# Shaping a minibinder against a protein arginine phosphatase

The starting design is a 94-residue minibinder that lays helices 1 and 3 against its target, a low molecular weight protein arginine phosphatase from a Syntrophomonadaceae bacterium.

Target: MKKIVFICTGNTCRSPMAKGIMDNILREKYPLLKEQIEIETAGLMVFNGAPASAGAIRVMEEVGVDLLTHEAQMVSQEMLDSAEWILAMTKGHKDYLSEQFHQPQGLYTLYELVGEEKDILDPFGGEEEIYRECREELEGVIIRIIDVLNAEIK

Starting design: DRDRSIRDRLMKIYQKAHELFEYYDQGDDDDDEKEEIFEKLERIKAELKRVLRESKDPEDTENIKPLLRVVVRFLDFVERRRRRRRRRRRRRRR

In silico complex, binder last:
Amino acid sequence: MKKIVFICTGNTCRSPMAKGIMDNILREKYPLLKEQIEIETAGLMVFNGAPASAGAIRVMEEVGVDLLTHEAQMVSQEMLDSAEWILAMTKGHKDYLSEQFHQPQGLYTLYELVGEEKDILDPFGGEEEIYRECREELEGVIIRIIDVLNAEIK
Amino acid sequence: DRDRSIRDRLMKIYQKAHELFEYYDQGDDDDDEKEEIFEKLERIKAELKRVLRESKDPEDTENIKPLLRVVVRFLDFVERRRRRRRRRRRRRRR
Repeated sequence: MKKIVFICTGNTCRSPMAKGIMDNILREKYPLLKEQIEIETAGLMVFNGAPASAGAIRVMEEVGVDLLTHEAQMVSQEMLDSAEWILAMTKGHKDYLSEQFHQPQGLYTLYELVGEEKDILDPFGGEEEIYRECREELEGVIIRIIDVLNAEIK
Repeated sequence: DRDRSIRDRLMKIYQKAHELFEYYDQGDDDDDEKEEIFEKLERIKAELKRVLRESKDPEDTENIKPLLRVVVRFLDFVERRRRRRRRRRRRRRR
């Protein structure tokens, strides 16, 4: 069982969207791989129990992902210790994790896993179209991340 | 009611802290902007400590402490980077 944790700032936009996208792609295209993957999400600056943002809920509903039951949670050392991949949205998130937590292993930004240096910008507070653009960017990078994951396990 | 007012106040504080984190994360390495963020975070920390001291309800203190811990952790991250920038400038002057 490979544990993957998506990390963003508030755990209300980027990370729950990323989990929903990855779950969708795994279910549809890689059902055997899905049985080997456990996905969690967390944030660096969280109001515990906060729902996913309205923008994230709406744009994810368009692709059949229900975020209505999402509850934001703070990242913990125990969560990082148990994860094989800790996937941050930005280099700043990665730096924060490496400096404020003990020896995180398997820490990358999403784009680093596909050989690029790029951040996934926060849609927080933006119009619905900004959330949709974020979803589309996540869709593009996550399918490539799954290709890497699938090649490693095979 | 008072419990709802405390929760509303904490939500506003959280939202401001979240915005400062994102601004710090997405911003350039401009020393003036980073110092302004540091100062605003210090004020947030002070406000959270005041709210904690004024709180008489154990449930309120359990809601305040996690946010205070996160703000303190972010301040430590910012402070460590301030020290690194100042040390690099001293070396360049030599």

On helix 1, binder Tyr14 and Phe21 rest on the target's Leu44–Phe47 loop, while binder Glu22 pairs with target Arg14. Helix 3 covers target Tyr96 and offers arginines to target Asp95 and Glu99. Every structure and outcome here is computed rather than measured. Each mutant is compared with the parent sequence, the best binder so far.

## Tyr14 to Arg, Phe21 to Arg, Glu22 to Leu, Asp25 to Ala

Is this mutant predicted to improve on the parent sequence?

Prediction: No, a large step backward. It cannot be placed reliably on the target. Substituting charges for the rings beside target Met45 plausibly spoils hydrophobic packing.

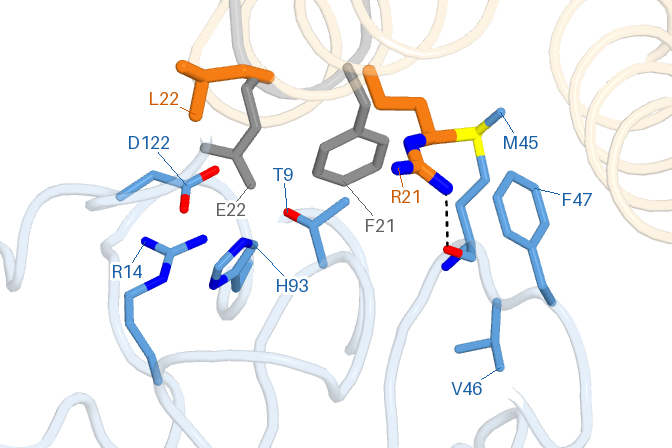
Phe21 to Arg and Glu22 to Leu appear near target Arg14 and Met45, with old side chains gray, new ones orange and target residues blue. Dashes in these pictures mark polar contacts in a single prediction; only those that persist from model to model count as bonds in the text.

## Arg7 to Asn, Phe74 to Met, Asp76 to Lys, Phe77 to Ala

How would you describe their impact on binding?

Prediction: Negative, most likely. The binder sits differently, with position 7 moving from target Phe47 to Glu99. Losing both rings over target Tyr96 may unseat helix 3.

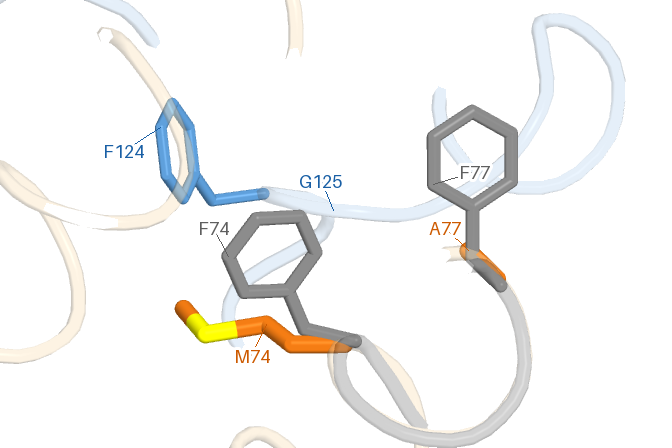
Phe77 to Ala and Phe74 to Met appear near target Phe124 and Gly125, with the old binder overlaid on the new pose.

## Ala17 to Val

Is this mutation likely to hurt the interaction?

Prediction: No, it should actually help. Alanine rests against target Met45, whereas valine only grazes it, so the contacts do not explain the gain. This mutant becomes the parent sequence.

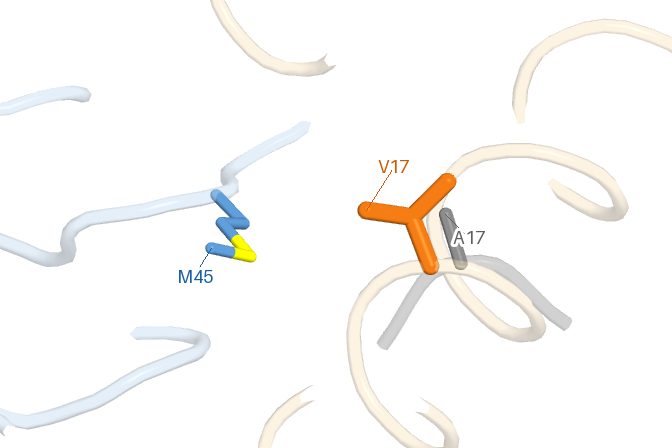
Ala17 to Val appears beside target Met45.

## Met11 to Lys, Glu22 to Gln, Arg73 to Phe, Asp76 to Glu

Were the binder to carry these mutations, how would it fare?

Prediction: Likely on par with the parent sequence, which stays. Binder Gln22 trades the salt bridge to target Arg14 for backbone hydrogen bonds with target Asp122 and Phe124. Binder Glu76 loses the hydrogen bond to target Gln100, so gains and losses may cancel.

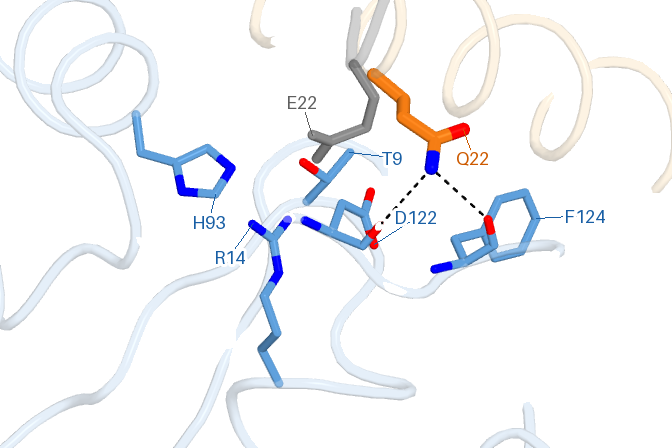
Glu22 to Gln appears among target Arg14, Asp122 and Phe124.

## Glu19 to Ser

Is serine here predicted to be an improvement?

Prediction: No, roughly equal, and it is not kept. The glutamate only brushes target Phe124, so there is probably little to lose when serine makes no lasting contact.

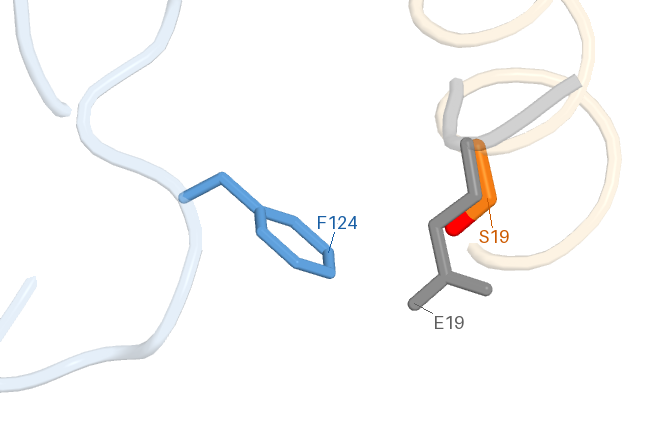
Glu19 to Ser is shown with target Phe124.

## Leu10 to Arg, Glu22 to Asp, Arg73 to Leu, Arg81 to His

What impact would you expect on binding?

Prediction: Strongly negative, most likely. Binder Asp22 retains glutamate's partners, but binder Leu73 loses target Tyr96 and Phe101, and binder His81 loses the salt bridges to target Asp95 and Glu99. The arginines' reach and charge may matter.

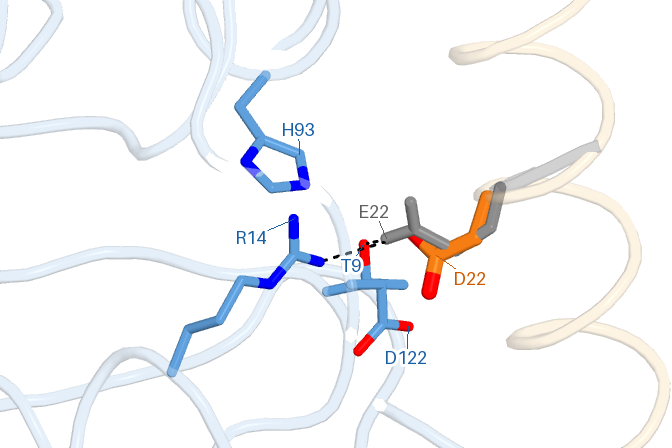
Glu22 to Asp appears among target Thr9, Arg14 and Asp122.

## Glu22 to Asp, Asp25 to Ser, Arg80 to Glu, Arg81 to Met

Are these mutations likely to hurt the interaction?

Prediction: Yes, probably severely. Binder Met81 cannot form salt bridges, and binder Glu80 brings negative charge beside target Glu99, suggesting repulsion. Binder Ser25 also loses the hydrogen bond to target Thr90.

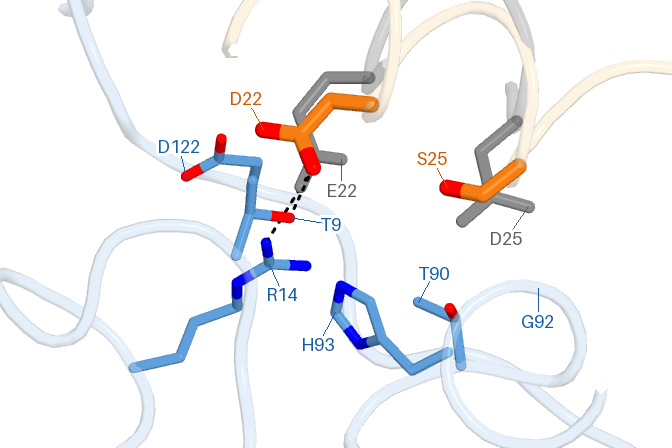
Glu22 to Asp and Asp25 to Ser appear near target Arg14, Thr90 and Gly92.

## Gln15 to Glu, Glu19 to Pro, Asp76 to Leu, Phe77 to Leu

How would a binder carrying these fare?

Prediction: Likely far worse than the parent sequence. Binder Leu76 loses the hydrogen bond to target Gln100, and binder Leu77 keeps target Tyr96 but not Asp95 or Glu99. Proline may also strain helix 1.

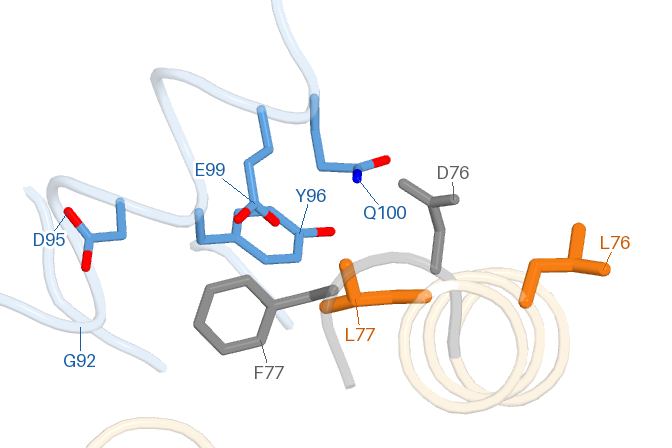
Phe77 to Leu and Asp76 to Leu appear near target Tyr96 and Gln100.

## Glu22 to Gln, Asn63 to Gln, Val71 to Ile, Phe77 to Trp

Is this mutant predicted to improve on the parent sequence?

Prediction: Yes, an improvement, and all four mutations carry forward. Binder Trp77 stays on target Tyr96 and adds a hydrogen bond to the backbone of target Gly92, which phenylalanine cannot make. Binder Gln22 removes a negative charge beside target Asp122 and again bonds to that loop's backbone. The other two make no lasting target contact, but no single mutation can be credited.

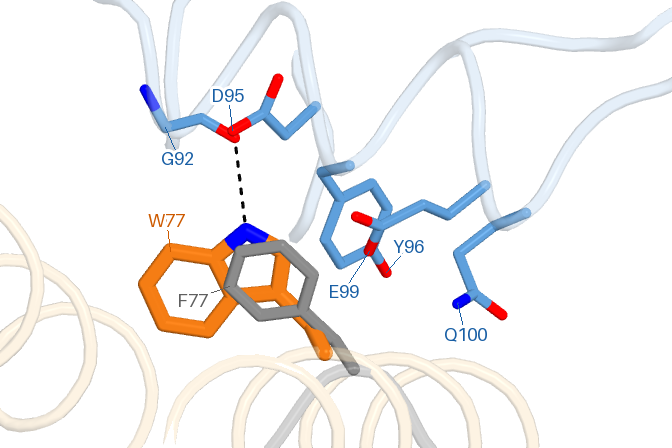
Phe77 to Trp appears beside target Gly92 and Tyr96.

## Arg7 to Leu, Tyr14 to Arg, Asp76 to Asn, Arg81 to Glu

How would you describe their impact on binding?

Prediction: Strongly negative, most likely. No reliable placement emerges. Plausible causes include losing the tyrosine on target Met45, Val46 and Phe47, and reversing a charge facing target Asp95 and Glu99.

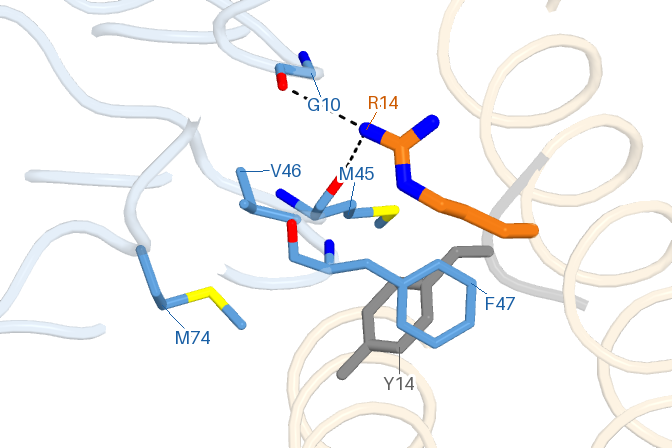
Tyr14 to Arg is shown with target Met45, Val46 and Phe47.

## Ile13 to Leu

Is leucine here likely to hurt the interaction?

Prediction: No, it probably stays the same. Neither side chain holds a target contact, although binder Arg84 loses its salt bridge to target Asp95. The parent sequence stays.

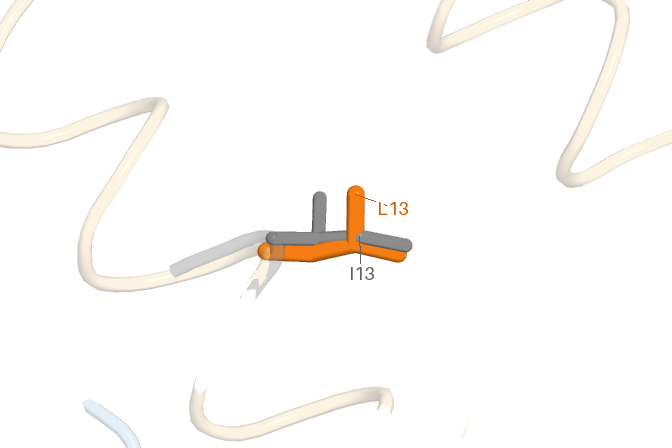
Ile13 to Leu is shown with no target residue nearby.

## Arg7 to His, Gln15 to Met, Glu19 to Asp, Phe74 to Tyr

Were the binder to carry these mutations, how would it fare?

Prediction: Likely far worse than the parent sequence. Binder position 74 leaves target Met45 for Tyr96, while binder Gln22 and Trp77 lose their backbone hydrogen bonds to target Phe124 and Gly92, respectively. The added hydroxyl may fit poorly, though its effect is not isolated.

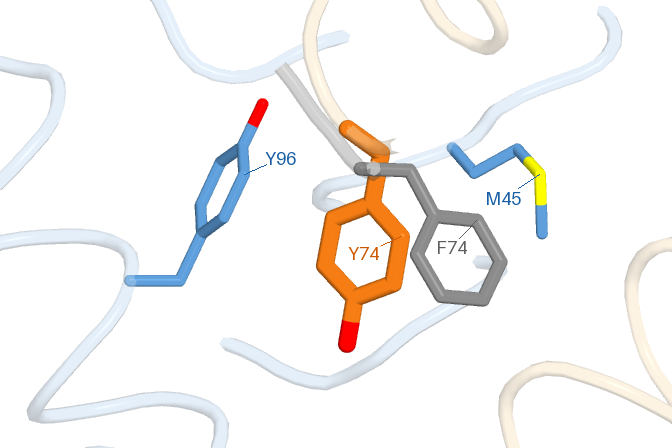
Phe74 to Tyr appears with target Met45 and Tyr96.

## Phe38 to Tyr, Arg73 to Pro, Arg81 to Glu, Arg84 to Lys

Is this combination predicted to be an improvement?

Prediction: No, a step backward. Binder Pro73 scarcely reaches target Tyr96 and Gln100, where arginine lies snugly, and may distort helix 3. Binder positions 81 and 84 lose their salt bridges to target Asp95 and Glu99.

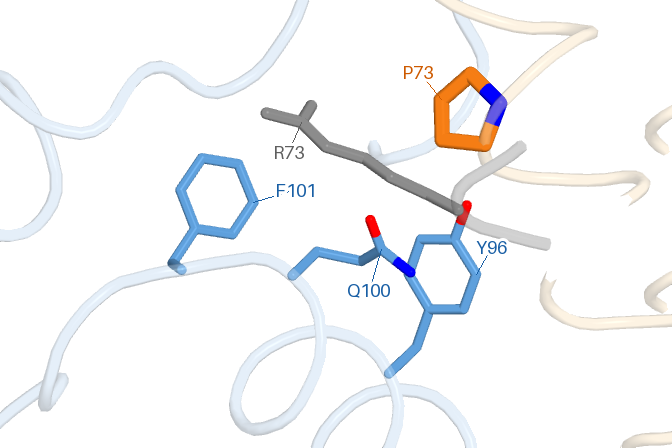
Arg73 to Pro appears near target Tyr96, Gln100 and Phe101.

## Gln26 to Trp

What impact would you expect on binding?

Prediction: Strongly negative, most likely. Glutamine hydrogen-bonds to the backbone of target Asp122, whereas tryptophan lies against target Leu44, Gly92, His93 and Tyr96. Its bulk may disturb helix 1, since binder Arg7, Glu19 and Phe21 also lose contacts.

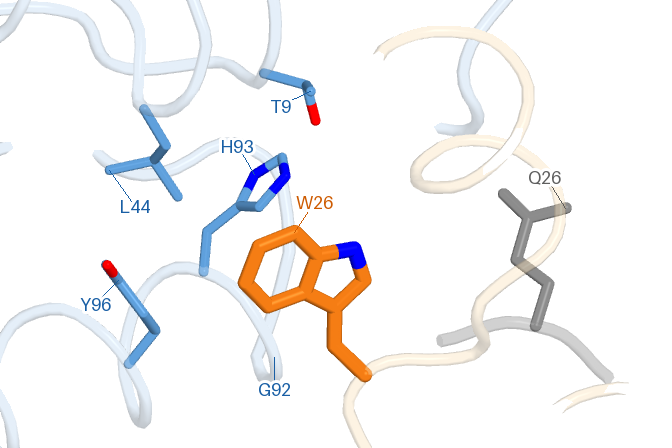
Gln26 to Trp appears near target Leu44, His93 and Tyr96, with the old binder overlaid on the new pose.

## Val17 to Arg, His18 to Met, Gln22 to Ile, Phe74 to Trp

Are these mutations likely to hurt the interaction?

Prediction: Yes, probably severely. The binder shifts, and its Tyr14 leaves target Val46 and Phe47. Nonpolar side chains at binder positions 18 and 22 give up the hydrogen bonds to target Asp122, which may loosen helix 1.

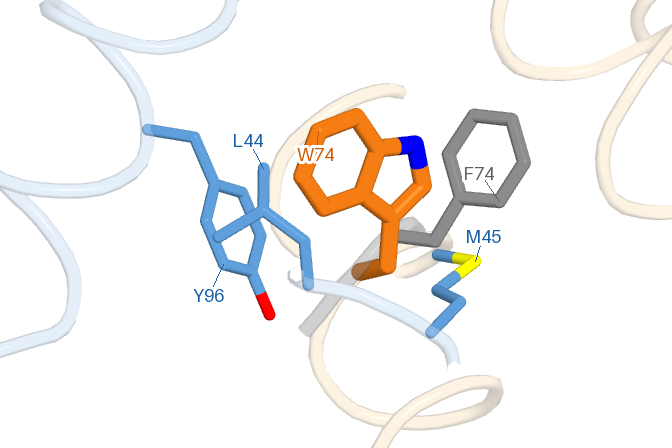
Phe74 to Trp appears with target Leu44, Met45 and Tyr96.

## What this target wants

The best design carries Ala17 to Val, Glu22 to Gln, Asn63 to Gln, Val71 to Ile and Phe77 to Trp. It is predicted to be far better than the start, with a confidently modelled interface.

Final design: DRDRSIRDRLMKIYQKVHELFQYYDQGDDDDDEKEEIFEKLERIKAELKRVLRESKDPEDTEQIKPLLRVIVRFLDWVERRRRRRRRRRRRRRR

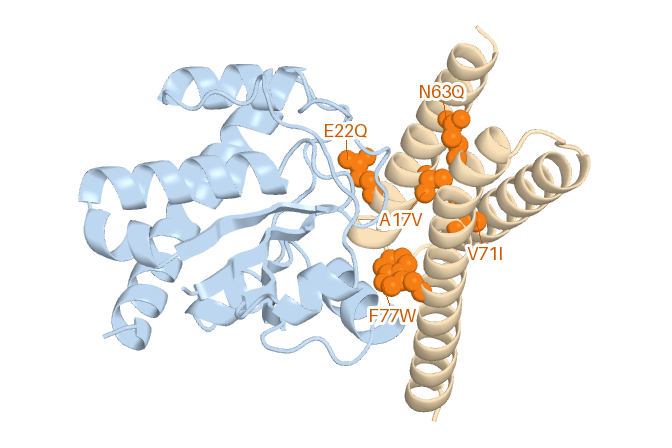
The final complex shows the target in pale blue, the binder in pale orange and its changed side chains as orange spheres.

On helix 1, the predictions favor aromatic binder Tyr14 and Phe21 around target Met45, and valine over alanine at position 17. They also favor hydrogen-bonding binder His18, Gln22 and Gln26 facing the target's Asp122 loop.

On helix 3, they favor binder Phe74 against target Met45, with binder Arg73 and Trp77 over target Tyr96. Binder Asp76 supplies a hydrogen bond to target Gln100, and binder Arg80, Arg81 and Arg84 complement the acidic patch of target Asp95 and Glu99.

The predictions argue against tryptophan at binder position 26. Less certainly, because these mutations come in groups, they disfavor replacing interface rings with charged or smaller side chains, placing acids opposite target Glu99, and putting proline in either contacting helix.